# Substitutions in a minibinder against shrimp mannose-binding protein

The target was a mannose-binding protein from the shrimp Penaeus vannamei, and the binder a helical miniprotein of 76 residues.

Target sequence: MKVLLFLTVVAVALGDDDVVDEDRGDSEYHFAWLHDGGRTYDWQGANSYCSSLGRGWKGISIETREENDFVTDVIEHHELPWVWTGGQRRGRDFVWPSGARFVGLNWSHTGGKKQPQPDNREQGGENCVAVLNDFYDDGVRWHDIACHHEKSIICERDD

Starting binder: MSEEARAARRGQILIMGMSAEEVIEEHGISLADFKAWLKRNLAKIRKNKNPTELQELREEALEELLEEAEEEEKKQ

Co-folded model of the target and the binder:
Amino acid sequence: MKVLLFLTVVAVALGDDDVVDEDRGDSEYHFAWLHDGGRTYDWQGANSYCSSLGRGWKGISIETREENDFVTDVIEHHELPWVWTGGQRRGRDFVWPSGARFVGLNWSHTGGKKQPQPDNREQGGENCVAVLNDFYDDGVRWHDIACHHEKSIICERDD
Amino acid sequence: MSEEARAARRGQILIMGMSAEEVIEEHGISLADFKAWLKRNLAKIRKNKNPTELQELREEALEELLEEAEEEEKKQ
């Protein structure tokens, strides 16, 4: 009698709501730390985690000041120390996985050495874009970090 | 504990699962900067007269990390 009703309830409970943590019109977001037991990954592993969520999921591309404010609010609300984005250096320029033009909307002006970011403070080459939570008394800001460091990530899917 | 509370606690595990030594070596932040960050965050929480259970857990986790960071500093 009630088997069909139970299957319906289970199907609804297992839908996109388990993957999508926030829906903001044009984009949907997944906050990895809410789903993976607090695992951390290097930049490539974090972005691979986002791809594993399904078609269209990528590391976040922070394209507007409104989206940057949203990311800031998320980091502050969860009191996170940092997160990876999908941003990485390609040659002299940084790129987003969305393919949108990379505009450095929120680079830190102070960093650890009181210098504007990006300054490639660490030796060794390619840099990846993370958002750090006020580690240098600079607020929630973008930094270029060596890609082997481990952090959680915000994932995004455009719809 | 609700699923929302469990999810928020899993977010706090990111901080609780770290050691001060690991933060410096693996995440590229100096011990001094990490300690300053911990103190600023604790000061923000301590201004809240009516903290939620999650905020109390966050405070405890940050206090434990600060104690660890101070002990690591003495070893230097």

The site on the target consisted largely of loops, including the stretches around P81, F135 and E150, and mixed aromatic with charged side chains. All structures and effects on binding were computed, and none has been tested experimentally. The starting binder served as the first lead.

## W37→S

In the binder's third helix, W37 packed against target P81 and F135 and hydrogen-bonded to the backbone of N133. The W37→S variant showed a large loss of predicted affinity. It could not be placed reliably on the target, probably because serine was too small to replace either the indole's nonpolar surface or its reach to the backbone.

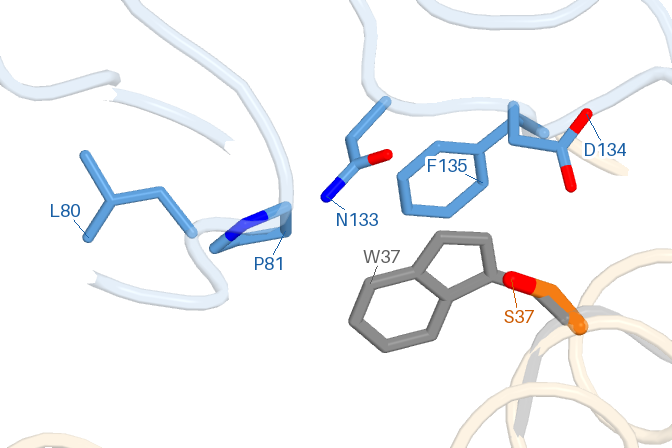
W37→S overlaid on the earlier pose near target P81, N133 and F135, with the old side chain gray, the new one orange and target residues blue. In every panel, a dashed line is a polar contact in that particular model; some don't hold up in repeat predictions, and the text doesn't count them.

## H27→Q + W37→K

Binder H27, in the second helix, lay against target W82 and E150 and hydrogen-bonded to the E150 backbone, while W37 occupied the P81–F135 surface. The paired substitutions sharply reduced predicted affinity. No dependable pose emerged. Lysine, though long, lacked tryptophan's flat ring, which may have sufficed to explain the loss; the effect of Q27 could not be separated.

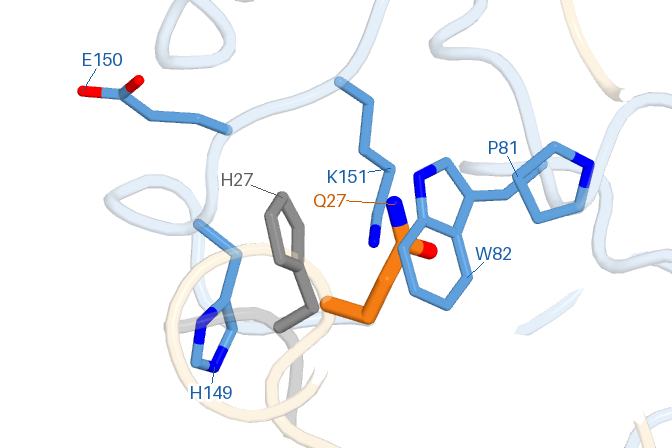
H27→Q overlaid on the earlier pose, with target W82, E150 and K151.

## H27→N + D33→V

This design changed binder H27, beside target W82 and E150, together with D33, which rested on target Y136 from the third helix. The binder was predicted to bind more tightly and became the current lead.

N27 kept the W82 contact and exchanged the E150 interactions for a hydrogen bond to target K151. V33 packed on both F135 and Y136, and binder V23 came to rest on W82. Fuller coverage of these aromatic rings may have helped, although neither substitution was tested alone.

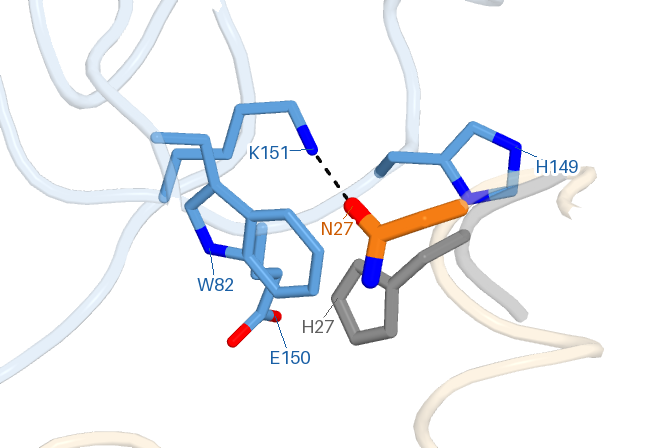
H27→N with target W82, E150 and K151.

## A7→V + I29→V + V33→F

Binder A7, in the first helix, grazed target W33. I29, in a loop, packed on target W82 and F135, and V33 on F135 and Y136. Against the current lead, the variant's computed binding was judged far worse. With no trustworthy pose, the cause remained uncertain, but shortening one side chain and enlarging another beside F135 could have spoiled the fit.

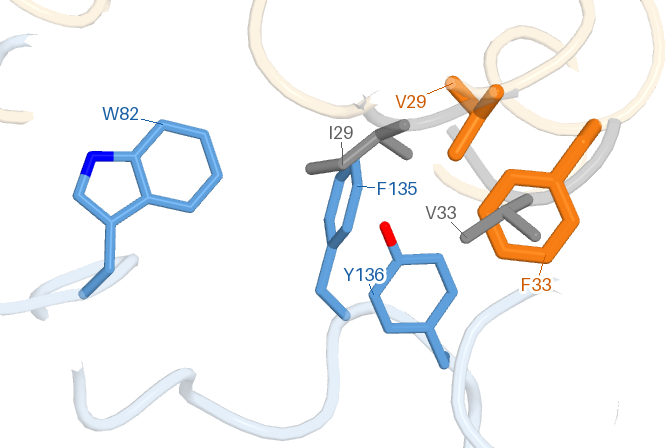
I29→V + V33→F with target W82, F135 and Y136.

## L14→D + W37→T + R40→N

Binder L14, in the first helix, packed on target G38 and L80, and W37 on P81 and F135. R40, in the third helix, formed salt bridges with target D134 and D137 and hydrogen bonds to the D134 and F135 backbone. Predicted affinity fell steeply. The complex could not be modeled with confidence, plausibly because two hydrophobic contacts and a charge pairing were disrupted together.

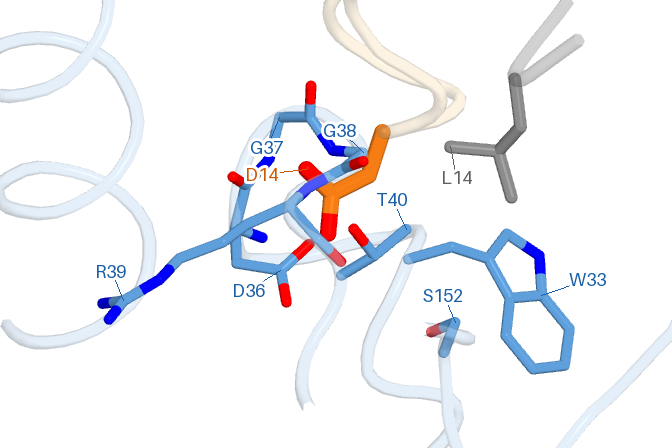
L14→D overlaid on the earlier pose, with target W33, G38, T40 and S152.

## A7→K + G11→A + V33→D

Binder A7 and G11 lay at the margin of target W33, G11 also brushing L80, while V33 covered F135 and Y136. These substitutions greatly reduced modeled affinity, and no reliable pose was found. Because aspartate had occupied position 33 in the starting complex, the changes in the first helix were the likelier cause.

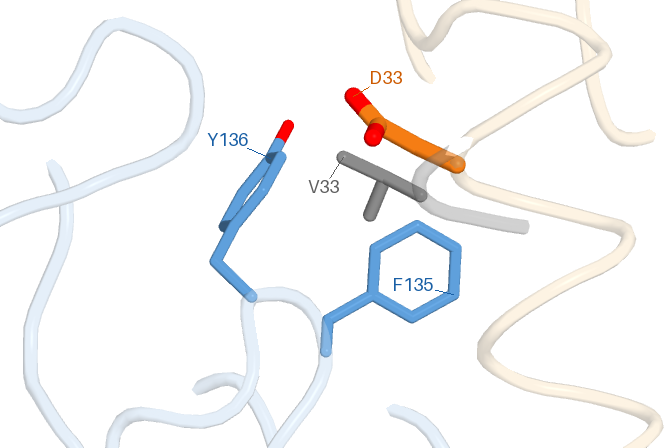
V33→D with target F135 and Y136.

## I15→F + I29→V

Binder I15, in the first helix, had no consistent contact in the current lead, whereas I29 packed on target W82 and F135. With both replaced, the binder was predicted to bind less tightly.

F15 reached target P81 and W82, but V29 only skimmed W82, F135 and Y136, and binder L14 lost its contact with G38. The looser packing may have outweighed whatever the new ring contributed.

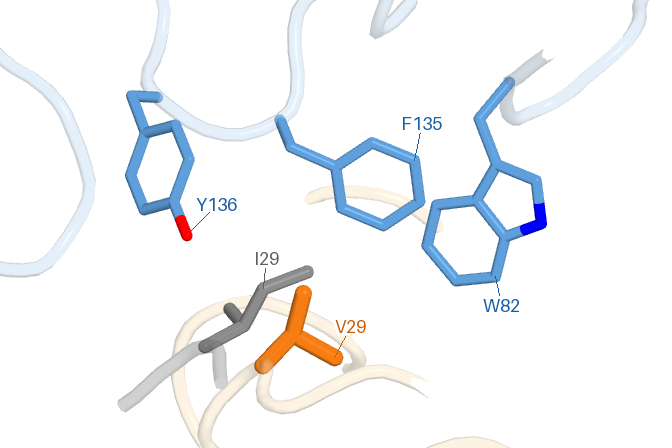
I29→V with target W82, F135 and Y136.

## E3→D + E4→R + R10→Q

Near the binder's amino terminus, E3 and E4 made no lasting contact, and R10 just reached target G37. The variant's predicted binding was judged about equivalent, and the current lead was retained. D3 and R4 remained unengaged, while Q10 brushed target W33 and L34. These positions were probably too peripheral for the changes in charge to matter.

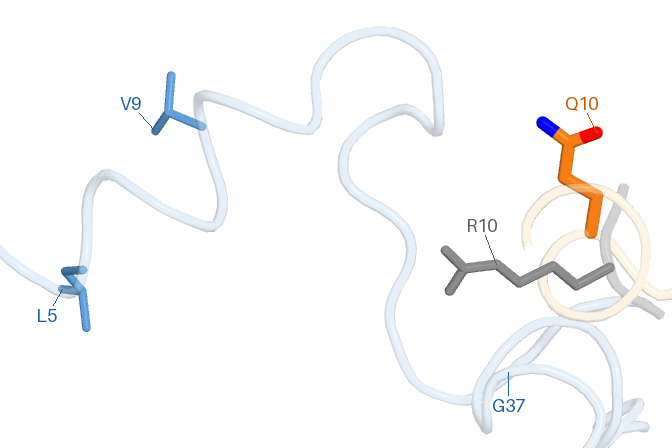
R10→Q with target L5, V9 and G37.

## N41→M

Binder N41, a helical turn beyond W37, had no regular contact with the target. The N41→M variant gained predicted affinity and became the current lead.

M41 only lightly touched target N133 and D134. Elsewhere, binder I45 began to pack on target E79, and R58 lost a hydrogen bond to the E79 backbone. Methionine, which suits helices better than asparagine, may have steadied this segment, since its own contacts explained little.

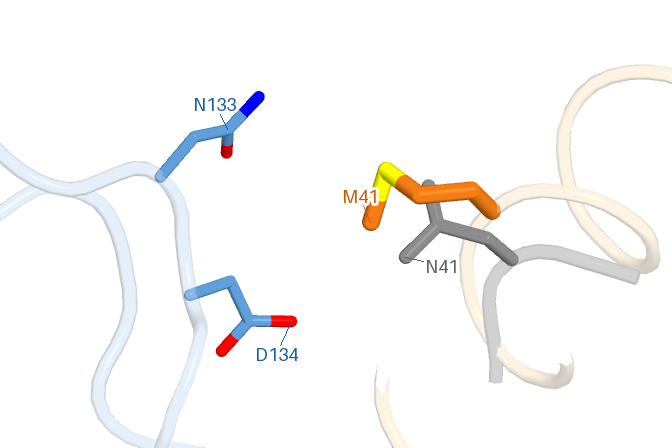
N41→M with target N133 and D134.

## R58→Y

From the binder's fourth helix, R58 packed against target E79, formed a salt bridge with it and hydrogen-bonded to the H78 backbone. The R58→Y substitution reduced predicted affinity.

Y58 still lay on E79 but made neither polar interaction. The pose shifted, with binder I45 leaving E79 and R40 gaining a salt bridge to target D137. The acidic E79 apparently favored a positive charge over packing alone.

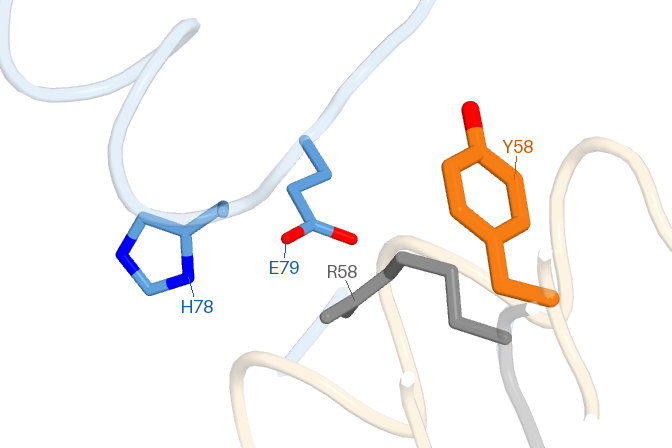
R58→Y with target H78 and E79.

## G11→W + V23→F

Binder G11 passed close to target W33, L34, G37 and G38, and V23, in the second helix, packed on W82. With the two aromatic substitutions, the modeled binder appeared to bind less tightly. W11 found no stable partner, and F23 merely kept the W82 contact. The added bulk engaged nothing new, although the contacts did not reveal which substitution was costly.

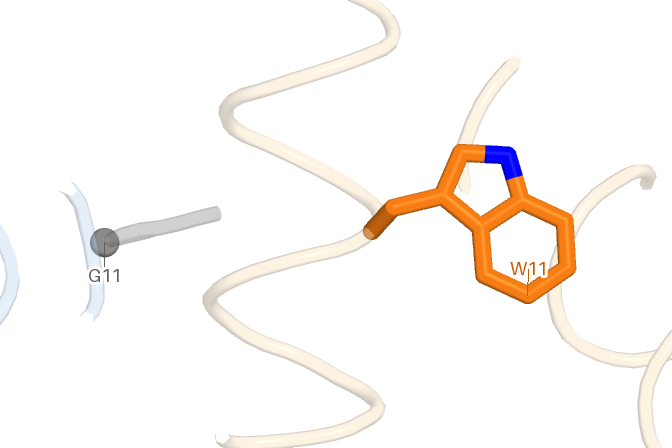
G11→W with the old binder overlaid on the new pose and no target residue near enough to draw.

## Q12→M + I15→F + V33→D

Binder Q12 grazed target W33 and L34, I15 grazed P81, and V33 packed on F135 and Y136. The variant's computed binding was judged far better, and it became the current lead.

F15 packed on target P81 and W82, D33 preserved both aromatic contacts, and M12 made no consistent contact. Binder F34 now rested on F135 and R40 gained a salt bridge to D137, while N27 lost its hydrogen bond to K151. A phenyl ring suited the proline and tryptophan surface, and this time I29 was intact, but the gain could be credited only to the combination.

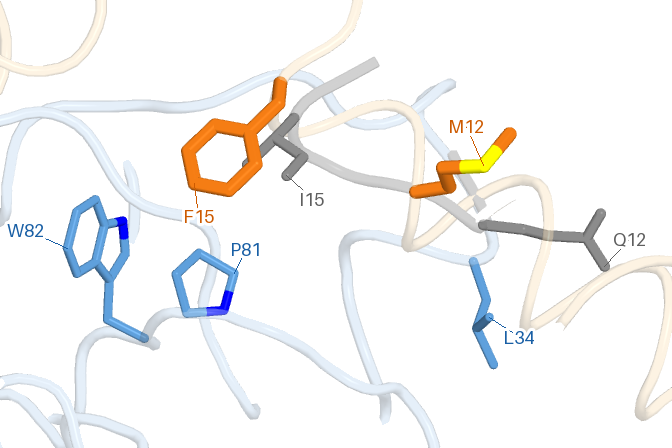
I15→F + Q12→M with target L34, P81 and W82.

## E26→D + P51→K

Binder E26, in the second helix, hydrogen-bonded through its backbone to target H149, and P51 lay in a loop without sustained target contact. The variant lost predicted affinity. D26 kept the hydrogen bond and K51 gained no partner, so the contacts offered no explanation. Aspartate's lower helix propensity or the loss of proline's rigidity might have contributed.

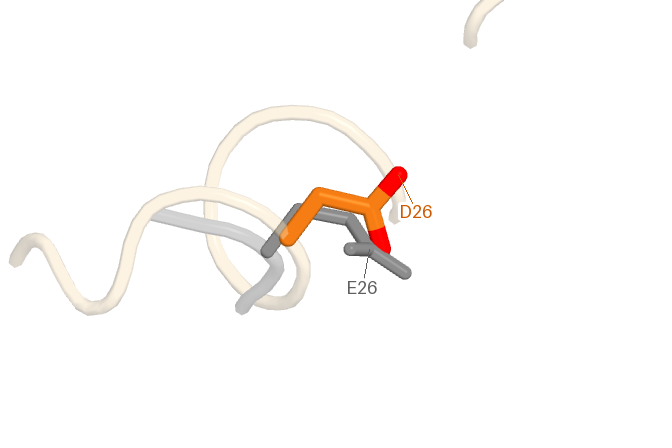
E26→D, with no target residue near enough to draw.

## A8→E + G11→A + F34→L

Binder A8 and G11 had no persistent contacts in the current lead, while F34, in the third helix, packed on target F135. The substitutions strongly reduced predicted affinity. E8 and A11 stayed unengaged and L34 still met F135, leaving the loss without an obvious cause in the contacts. Leucine may have been a poorer partner for the target's ring.

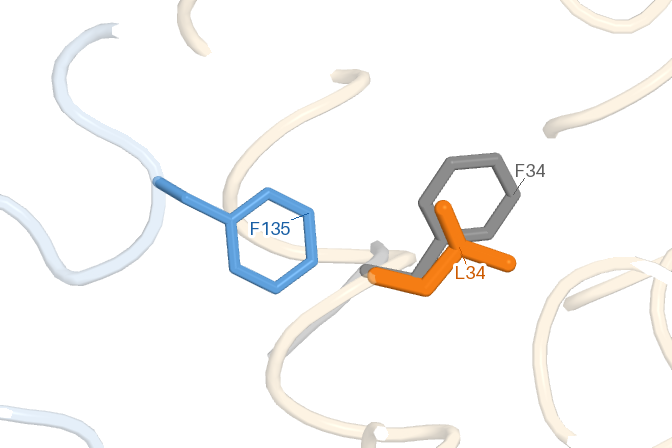
F34→L with target F135.

## M16→G + E26→D

Binder M16, in the loop after the first helix, had no steady partner, and the E26 backbone bonded to target H149. With these substitutions, the binder was expected to bind less tightly.

G16 formed a backbone-to-backbone hydrogen bond with target G38, and D26 retained its bond. Binder V23 regained W82 and N27 regained K151, but L14 lost G38. Glycine's flexibility may have offset the new bonds, or E26→D, common to two losing designs, may have carried a cost.

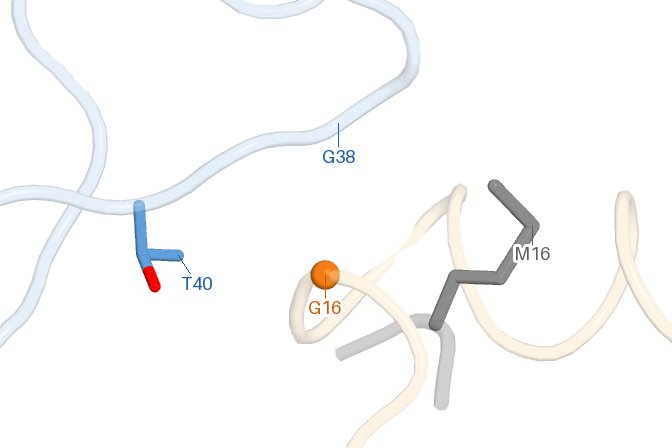
M16→G with the old binder overlaid on the new pose, beside target G38 and T40.

## F34→L

Here binder F34, packed against target F135, was replaced on its own. The variant's predicted binding was judged far worse. L34 scarcely reached F135, suggesting that hydrophobicity was insufficient without the size or shape of the ring. This substitution could therefore have accounted for the earlier loss with A8→E + G11→A + F34→L.

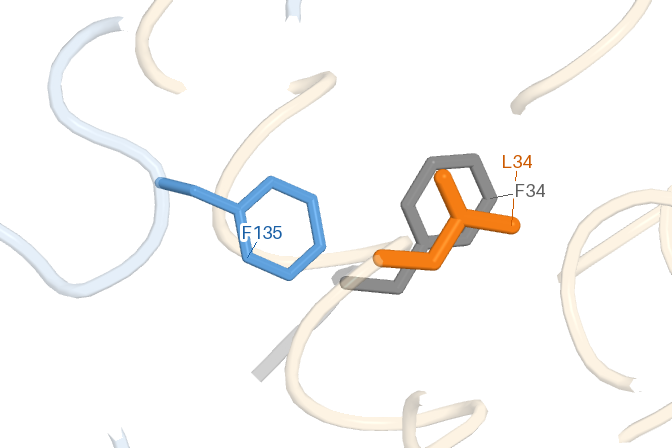
F34→L alone, with target F135.

## G28→T

Binder G28, in the loop between the second and third helices, lay near target R121, E122 and H149. The G28→T variant showed a large drop in predicted affinity. T28 retained only a faint contact with H149. Such marginal contacts hardly explained the drop; the turn may have needed a backbone conformation open to glycine but unfavorable for β-branched threonine.

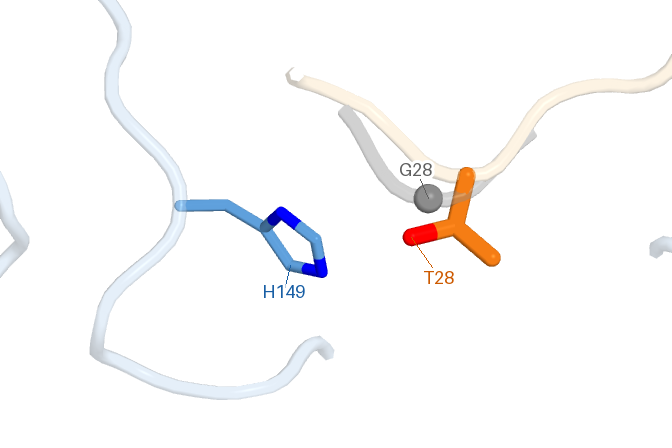
G28→T with target H149.

## I13→K + L14→A + I45→P

Binder I13 had no regular target contact, L14 packed on target G38, L80, P81 and S152, and I45, in the third helix, on E79. Together the substitutions greatly reduced modeled affinity.

A14 kept only G38, and neither K13 nor P45 engaged the target. The pose shifted: binder I29 gained W82, but F15 left it and R58 lost its salt bridge to E79. Truncating the leucine and placing proline in a helix were both plausible causes.

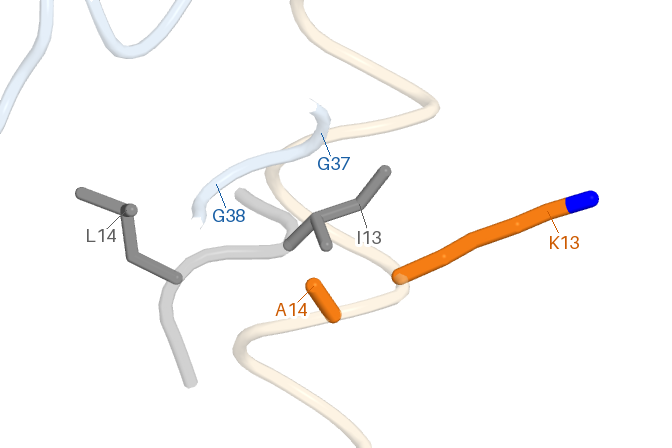
L14→A + I13→K with the old binder overlaid on the new pose, beside target G37 and G38.

## R10→M + R40→L + R58→Y

Binder R10 had no stable partner, whereas R40 paired with target D134 and D137, and R58 with E79. With all three arginines replaced, the binder was predicted to bind far less tightly, and no credible pose was obtained. R58→Y had been unfavorable alone, and the loss of charge opposite the aspartates probably added to its cost.

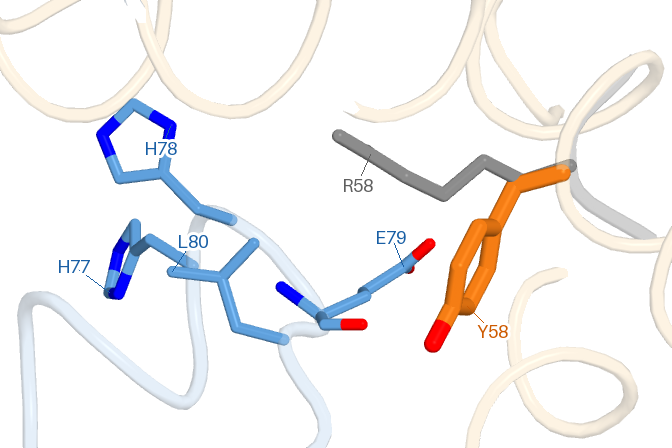
R58→Y overlaid on the earlier pose, with target H77, H78, E79 and L80.

## The final design and the target's preferences

The best design was the lead established by Q12→M + I15→F + V33→D. Position 33 having returned to aspartate, it differed from the start by Q12→M + I15→F + H27→N + N41→M. Its interface was modeled with confidence, and its predicted binding was far better than that of the starting binder.

Final binder: MSEEARAARRGMILFMGMSAEEVIEENGISLADFKAWLKRMLAKIRKNKNPTELQELREEALEELLEEAEEEEKKQ

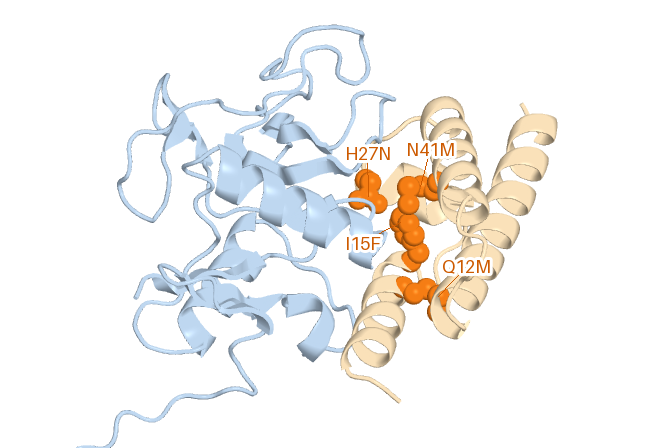
The final complex, with the target pale blue, the binder pale orange and side chains differing from the start as orange spheres.

The predictions favored large hydrophobic side chains over target L80, P81, W82 and F135. Single substitutions supported binder W37 and F34 most directly; L14, F15 and I29 were supported only by combined changes. Binder N27 also lay on target W82, and position 33 accepted valine or aspartate against F135 and Y136.

Around this center, the models favored positive charge opposite the target's acidic residues: binder R40 at D134 and D137, K44 at D134, and R58 at E79, where M41 and I45 also packed. They further favored keeping glycine at binder position 28 and, less certainly, G11 and E26. The changes to avoid, by these predictions, were shrinking the central hydrophobic side chains, removing the interfacial arginines and introducing residues likely to strain the binder's turn or helices.